The target is an NAD(P)-dependent oxidoreductase from Microbacterium.

Target sequence: MNIAVLGGTGRTGALLVEDLLQQGHELRMLVRDTGKAADIAGRVDLIEGDIRDADAVARTLDGTKAVASALGPVGKDTTLLRDGARVLTAAMAEAHISRYVGISVAGLTLPGDRKRPRDKVISWLLNRLGGELAKDKIAEYEVWERSGLDWTLVRVPRLVDGPRTEVDVDEQVSGRRTTLTRSNLARFIASATVDGGYQRSAPFVSDR

Starting binder sequence: MDKKEFFKELLEKVLKEALKFFNKINGDFNFSDIKAYVEKALDKYFDHKYDEDDDLMTVLYDFIAFIVDAIIKYLKK

Folding the sequences together gives this model.
């Protein structure tokens, strides 16, 4: 499958890229600095640009069937994912690509959630103390929700380095473990991108 | 700024807001005692846990979750 990859040079992204390549998929990566992707440049197609650059995004999507993103909720710019979501959803609609899998945070509360009382307190505090970051995550969700695309936003707790193991997945209830290994997250993103599932959904994913 | 110092400043804000939810259960606890308890637990929490590449939202989430859990544990003593 031809897959567009965002955030492929990050810690989760590198694991995601390697997993997809080992499965025999063909990748096109959008990278802000191709120097940071030099170690994989012969194995993937690189497009230099920012997710807010409509021409670079369009070139990245051309001929691909799905989008897998390991871009974190807060990169180098607090509005990157909100503004990037607007560009990306428009470009996906134009290219007739519907499948997107990306990362959100377990602290985000959405309609229909059934969070435990402890988790409600944590989410309330995150929203109150997170300021513009929390508002930008809600705005990003709204862009995807209004898009009509087959999106999945994986709500993660703290990411840690560690082995590939089992995960807990639930669309309404935060997981009991407060960590998710980057290996587990990369596997989940790859599987959801290739095999589908969690259509228009923001599942909580955590280590079991 | 030192990441440890940054989180210490954030600790007071998180404790103050979190205790608004817990005061209804036990109004006799001392803020300084709870802060000291949580700070002791935090010393081990920060040993090489965060770096400059960590996603700030997930770090903030984890920090808040840790503090909420420490308060709950303190109140059950």
């Amino acid at each position: 499958m031809n897959i567009a990859v965002l955030g492929g040079t990050g810690r989760t992204g590198a694991l995601l890229v390697e997993d997809l390549l080992q499965q025999g998929h063909e990748l096109r990566m959008l990278v802000r600095d191709t120097g940071k992707a030099a170690d994989i440049a012969g194995r993937v197609d690189l497009i230099e640009g920012d997710i807010r650059d409509a021409d670079a995004v369009a070139r990245t999507l051309d001929g691909t069937k799905a989008v897998a993103s390991a871009l974190g909720p807060v990169g180098k710019d607090t509005t990157l994912l909100r503004d990037g979501a607007r560009v990306l959803t428009a470009a996906m609609a134009e290219a007739h690509i519907s499948r997107y899998v990306g990362i959100s945070v377990a602290g985000l509360t959405l309609p229909g959630d059934r969070k435990r009382p402890r988790d409600k307190v944590i989410s309330w505090l995150l929203n109150r103390l997170g300021g513009e970051l929390a508002k930008d995550k809600i705005a990003e969700y709204e862009v995807w929700e209004r898009s009509g695309l087959d999106w999945t936003l994986v709500r993660v707790p703290r990411l840690v380095d560690g082995p590939r193991t089992e995960v807990d997945v639930d669309e309404q209830v935060s997981g009991r473990r407060t960590t998710l290994t980057r290996s587990n997250l990369a596997r989940f993103i790859a599987s959801a991108t290739v095999d589908g599932g969690y259509q228009r959904s923001a599942p909580f994913v955590s280590d079991r | 700024m030192d990441k440890k110092e940054f989180f210490k400043e954030l600790l007071e804000k998180v404790l103050k807001e979190a205790l608004k939810f817990f005061n209804k259960i036990n109004g006799d606890f001392n803020f300084s005692d709870i802060k000291a308890y949580v700070e002791k637990a935090l010393d081990k929490y920060f040993d090489h846990k965060y770096d400059e590449d960590d996603d700030l939202m997930t770090v903030l989430y984890d920090f808040i979750a840790f503090i909420v859990d420490a308060i709950i544990k303190y109140l059950k003593k």

Every structure and binding effect here is inferred by computation, not observed in an experiment.

We begin with Leu56→Ser in the binder's third helix, where the leucine rests against the target's Leu133. Benchmarked against the parent, our best design so far, this mutant ranks about equally for predicted binding. Serine only grazes Leu133, so that hydrophobic contact seems dispensable. We keep the parent.

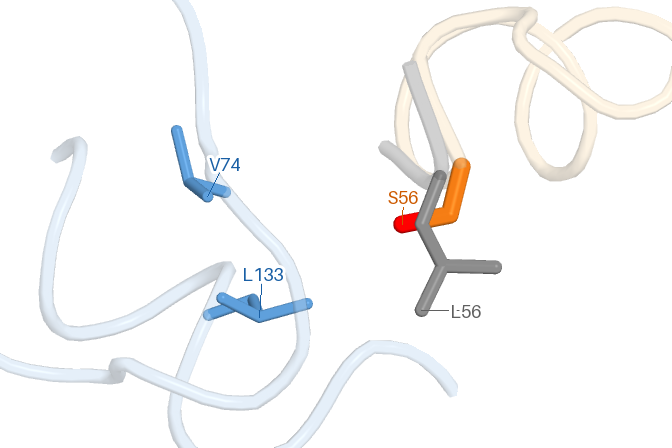
Leu56→Ser near Val74 and Leu133, with the old side chain gray, the new one orange and target residues blue. The close-ups each come from a single predicted structure, whose polar contacts are dashed; the text goes by what most predictions agree on, which may be fewer bonds.

Further along that helix, Ala65→Leu replaces a small residue lying against the target's Ile122. With leucine, predicted binding comes out weaker than the parent's. It retains Ile122 and reaches the target's Thr178, but perhaps crowds a spot better suited to a methyl group. Alanine stays.

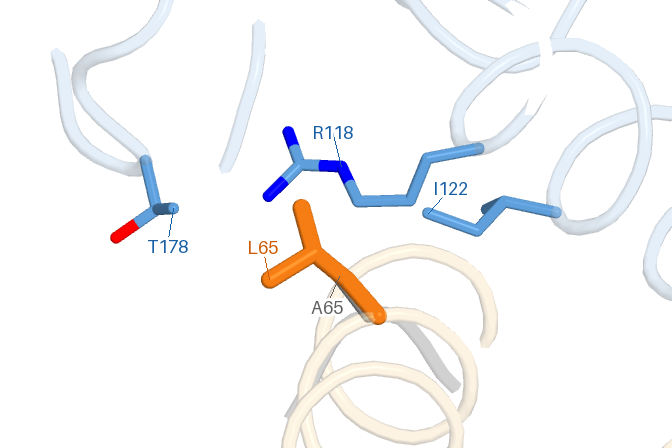
Ala65→Leu beside the target's Arg118, Ile122 and Thr178.

Now we combine Lys49→Glu in the second helix with Tyr61→Gln and Asp62→Asn in the third. Lys49 makes a backbone hydrogen bond to the target's Arg158, and Asp62 a salt bridge with it. Tyr61 lies against the target's Ala106, Gly107, Ile122, Leu126 and Pro157. Taken together, the mutations appear to favor binding in the model, and this mutant becomes the parent.

The binder shifts position. Glu49 now pairs with Arg158, while Asn62 stays against that arginine. Gln61 hydrogen-bonds to the target's backbone at Ala106, Gly107 and Val156. An amide can both donate and accept hydrogen bonds, which may suit this stretch better than a ring, though we cannot credit any one mutation.

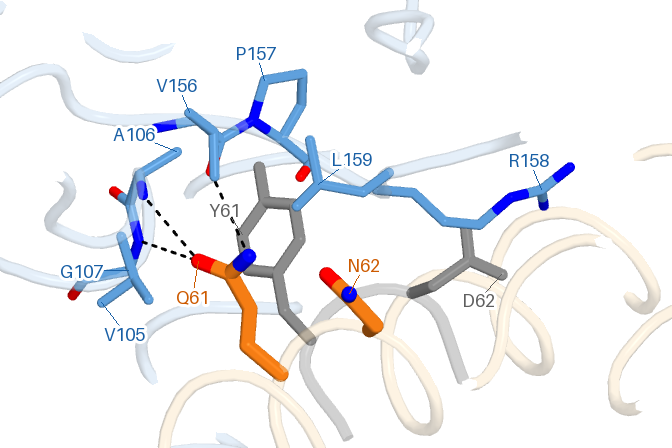
Tyr61→Gln and Asp62→Asn among the target's Ala106, Gly107, Val156 and Arg158.

Next comes Asp69→Tyr, in the third helix. The aspartate forms salt bridges with the target's Arg118 and Arg158 and a hydrogen bond to its Thr178. When tyrosine is introduced, binding is expected to weaken. The ring lies against Arg118, Ile122 and Thr178, but packing probably cannot repay the lost charge pairing. We retain aspartate.

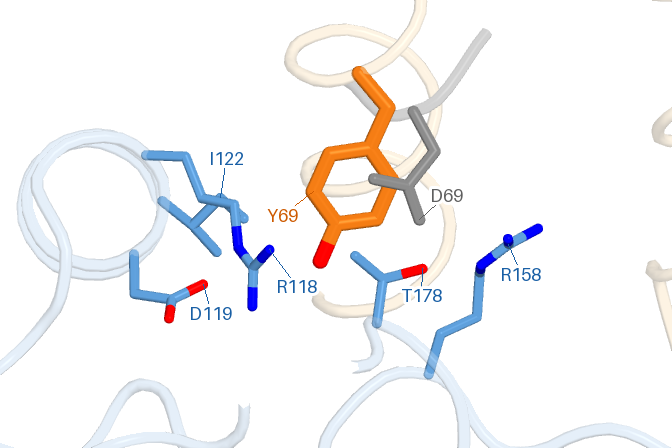
Asp69→Tyr near the target's Arg118, Arg158 and Thr178.

Consider Ala18→Glu, Asp51→Ser and Asn62→Tyr together. Ala18, in the first helix, brushes the target's Leu125; Asp51, in the loop before the third helix, engages the target's Arg11 and Arg182; Asn62 touches its Arg158. Against the parent, this mutant ranks lower for predicted binding, and we drop it. Glu18 gains a salt bridge to the target's Arg128 and Tyr62 stays on Arg158, but Ser51 loses the Arg182 pairing. That loss may matter, although the effects cannot be separated.

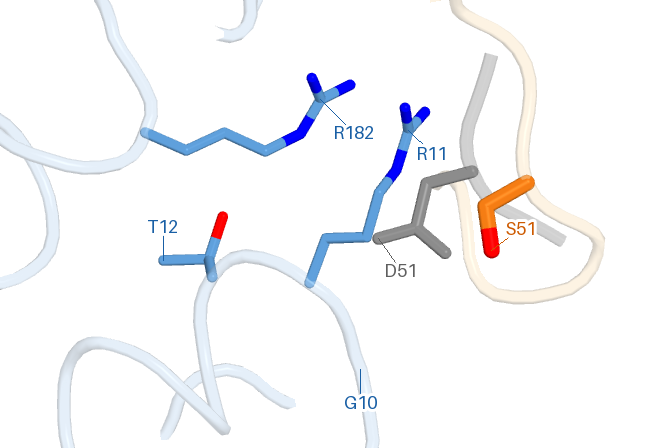
Asp51→Ser beside the target's Arg11 and Arg182.

With Glu49→Met we change a residue that pairs with the target's Arg158, touches Val160 and makes a backbone hydrogen bond to Arg182. Computed binding comes out weaker. Methionine finds no lasting contact, and the binder's Asp51 and Asp69 also lose salt bridges. An acid here seems to help seat the binder, so Glu49 remains.

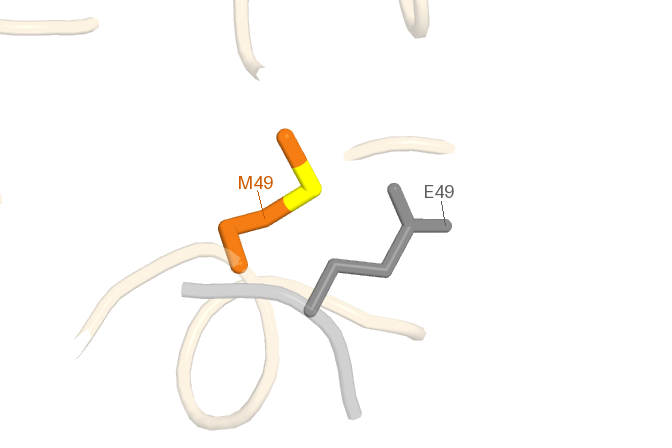
Glu49→Met, with the old binder laid onto the new pose and no target residue close enough to draw.

In the loop, Asp53→Phe replaces a residue resting on the target's Gly10. Taken on its own, it appears to disfavor binding in the model. The ring merely skims the target's Val74, and the binder's Asp51 loses its bridge to Arg182. A bulky hydrophobe may unsettle this acidic loop, and we leave it behind.

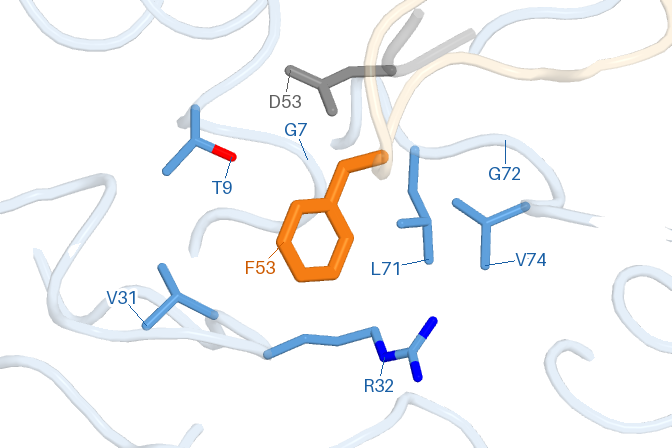
Asp53→Phe near the target's Thr9, Arg32 and Val74.

Back in the first helix, Phe21→Ala removes a ring that lies on the target's Val121 and Trp124. With this applied, the predicted hold on the target weakens. Alanine maintains neither contact, probably because it is too short to cover that hydrophobic patch. Phenylalanine stays.

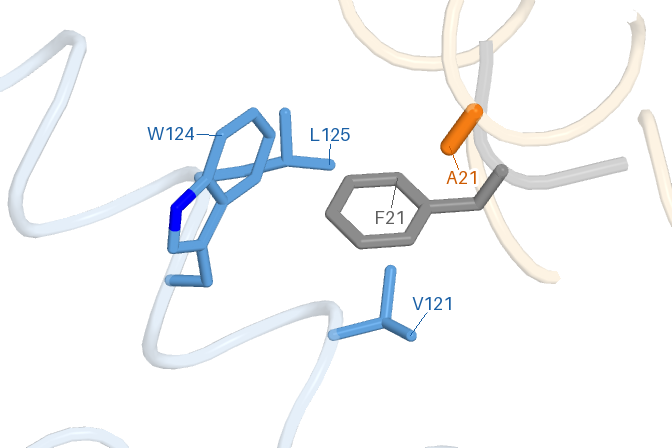
Phe21→Ala opposite the target's Val121, Trp124 and Leu125.

Glu52→Asp shortens a loop residue that only brushes the target's Lys36 and Val74. Compared with the parent, the mutant ranks lower for predicted binding. Aspartate keeps the charge and still skims Val74, so the contacts offer little explanation. We keep glutamate.

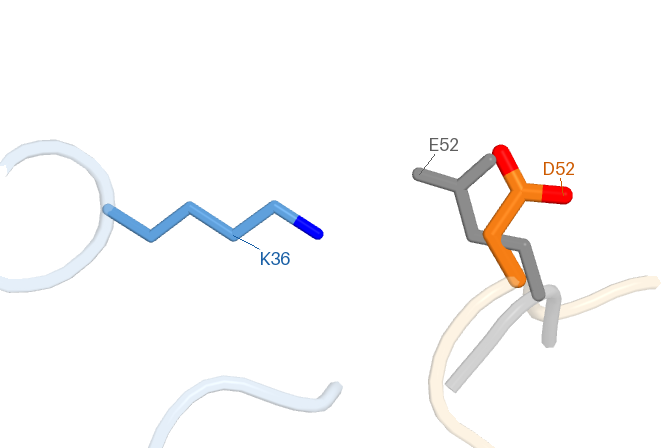
Glu52→Asp with the target's Lys36.

Now take His48→Glu, Tyr50→Val and Val68→Phe. His48, in the second helix, shares a backbone hydrogen bond with the target's Asp161, and Tyr50, in the loop, makes a backbone hydrogen bond to its Arg11. Val68, in the third helix, touches the target's Ile122. With all three, modelled binding comes out weaker, so none is kept. Phe68 spreads onto the target's Arg118 and Val121, while Glu48 and Val50 have no stable contacts. The lost hydrogen bonds could be responsible, but so could the added bulk.

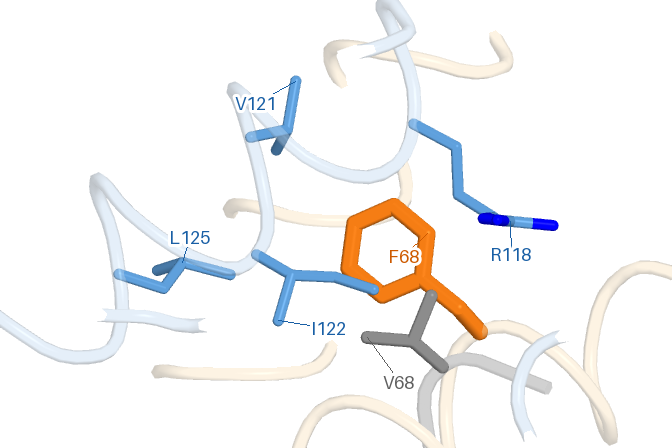
Val68→Phe among the target's Arg118, Val121, Ile122 and Leu125.

Glu52→Leu returns us to the loop residue at the fringe of the target's Lys36 and Val74. By itself, this mutation is predicted to disfavor binding, and we discard it. Leucine makes no lasting contact, and the binder's Asp51 and Asp69 lose salt bridges. Since aspartate also falls short, charge alone cannot be the explanation; glutamate's length may matter too.

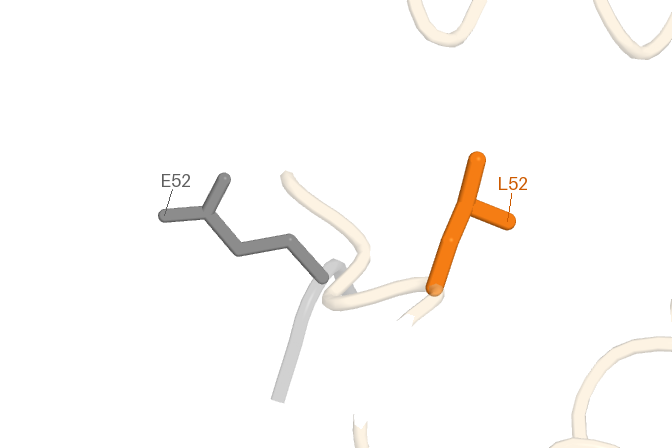
Glu52→Leu, with the old binder laid onto the new pose and no target residue near enough to show.

We revisit Leu56→Ser, now in the parent carrying Glu49, Gln61 and Asn62, where leucine still rests on the target's Leu133. When it is applied, binding is expected to strengthen, and we have a new parent. Ser56 touches Leu133 and Pro73, shares a backbone hydrogen bond with Pro73, and hydrogen-bonds to the target's backbone at Gly75. Why was the same mutation neutral before? Plausibly, the shifted binder now places this small polar residue where it can bond to that loop.

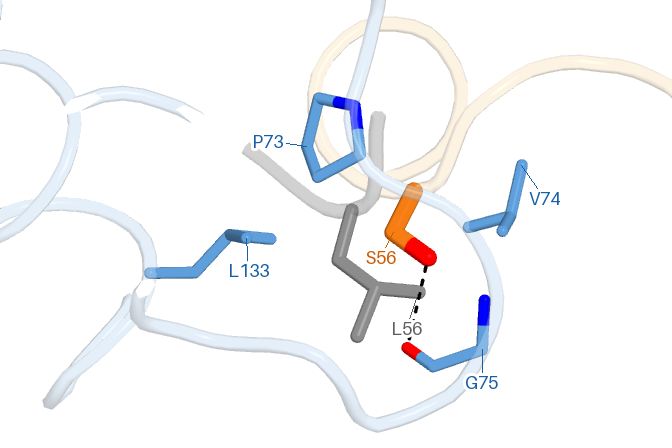
Leu56→Ser beside the target's Pro73, Val74, Gly75 and Leu133.

In the first helix, Glu17→Asn replaces a residue that touches the target's Trp124 and forms a salt bridge with its Arg128. Benchmarked against the parent, the mutant ranks higher for predicted binding and takes its place. Asparagine keeps Trp124 and hydrogen-bonds to Arg128. A shorter, neutral side chain may be cheaper to strip of water beside the tryptophan, though the contacts do not settle this.

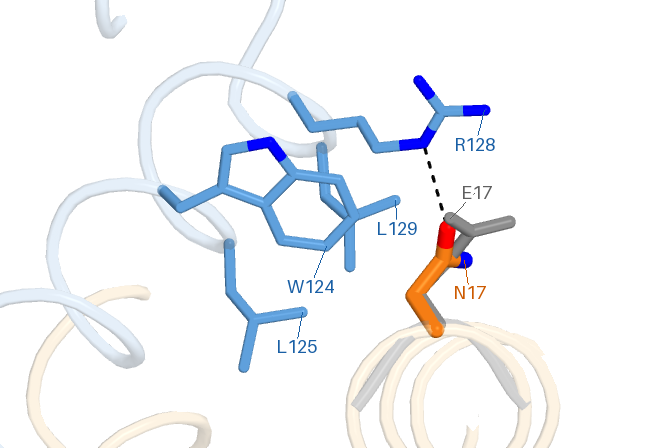
Glu17→Asn near the target's Trp124 and Arg128.

Next we combine Lys3→Thr, Phe6→Tyr and Val68→Phe. Lys3 and Phe6, in the first helix, make no stable target contact, while Val68 lies on the target's Val121 and Ile122. With these mutations, predicted binding comes out weaker, and the parent stands. Thr3 and Tyr6 remain off the interface. Phe68 again reaches the target's Arg118, but the binder's Ala65 loses Ile122 and its Ile72 loses Arg118. The ring may displace its neighbors, although we have not tested it alone.

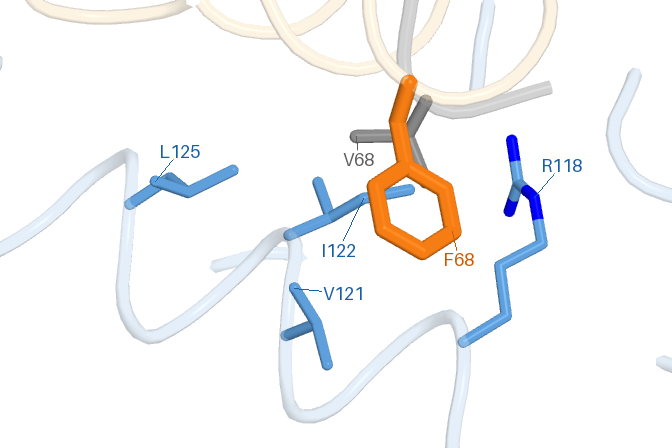
Val68→Phe against the target's Arg118, Val121 and Ile122.

Met57→Leu alters a third-helix residue nestled among the target's Pro73, Val105, Leu126, Leu133 and Lys137. On its own, it appears to disfavor binding in the model. Leucine keeps these neighbors except Pro73, and the binder's Ser56 loses Leu133. Methionine's longer, flexible chain probably fits better than a branched one, so it stays.

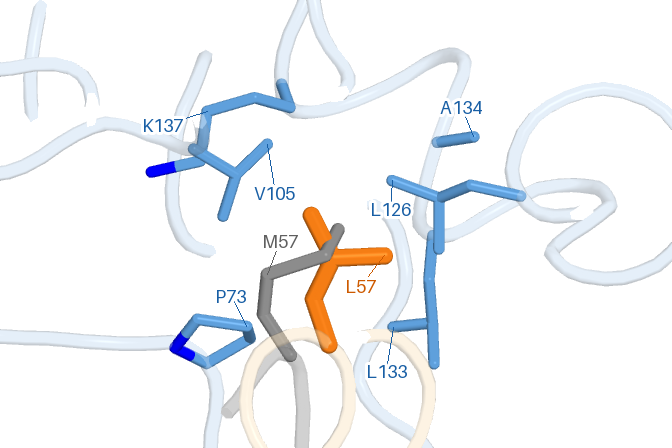
Met57→Leu among the target's Pro73, Val105, Leu126, Leu133 and Lys137.

Asp54→Glu lengthens a loop residue that forms salt bridges with the target's Arg11 and Arg182. When it is applied, binding is expected to weaken. Glutamate holds only Arg182, suggesting that the extra methylene misplaces the charge for pairing with both. We keep aspartate.

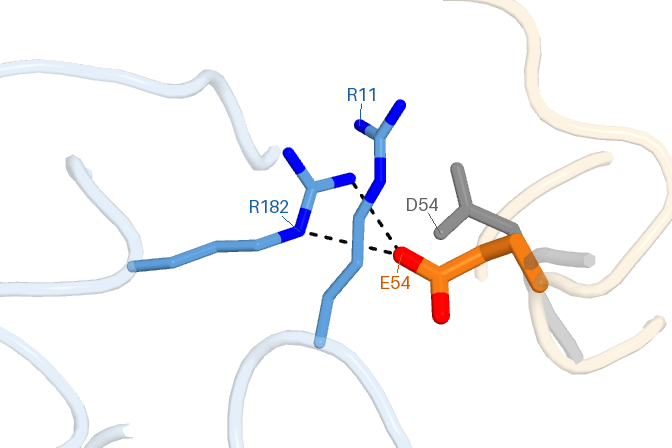
Asp54→Glu with the target's Arg11 and Arg182.

The best design overall carries Glu17→Asn, Lys49→Glu, Leu56→Ser, Tyr61→Gln and Asp62→Asn. Its predicted binding is far better than the starting design's, and its interface is modelled with confidence.

Final binder sequence: MDKKEFFKELLEKVLKNALKFFNKINGDFNFSDIKAYVEKALDKYFDHEYDEDDDSMTVLQNFIAFIVDAIIKYLKK

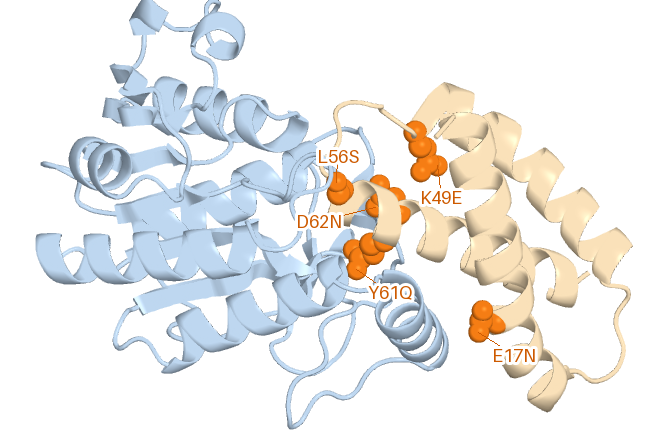
The whole final complex, with the target pale blue, the binder pale orange and side chains that differ from the start as orange spheres.

So what does this target want? The predictions favor hydrophobic side chains of the right shape: the binder's Met57 between the target's Pro73 and Leu133, Phe21 on Val121, and Leu60, Ile64, a small Ala65 and Val68 along the helical face bearing Ile122, Leu125 and Leu126.

Around that core, they favor acids facing the target's arginines: Glu49 and Asp69 for Arg158, Asp51 for Arg11, and a short Asp54 for both Arg11 and Arg182. Neutral polar residues suit the target's exposed backbone, with Ser56 at the Pro73 loop and Gln61 and Asn62, selected only alongside Glu49, near Ala106 and Leu159 respectively. Beside the target's Trp124 and Arg128, asparagine is preferred to glutamate at binder position 17.

The predictions argue against trading acids at binder positions 49, 52, 53 or 69 for hydrophobic residues, enlarging Ala65 or trimming Phe21. Even conservative swaps at 52, 54 and 57 are predicted to cost binding, so length and shape deserve as much attention as charge.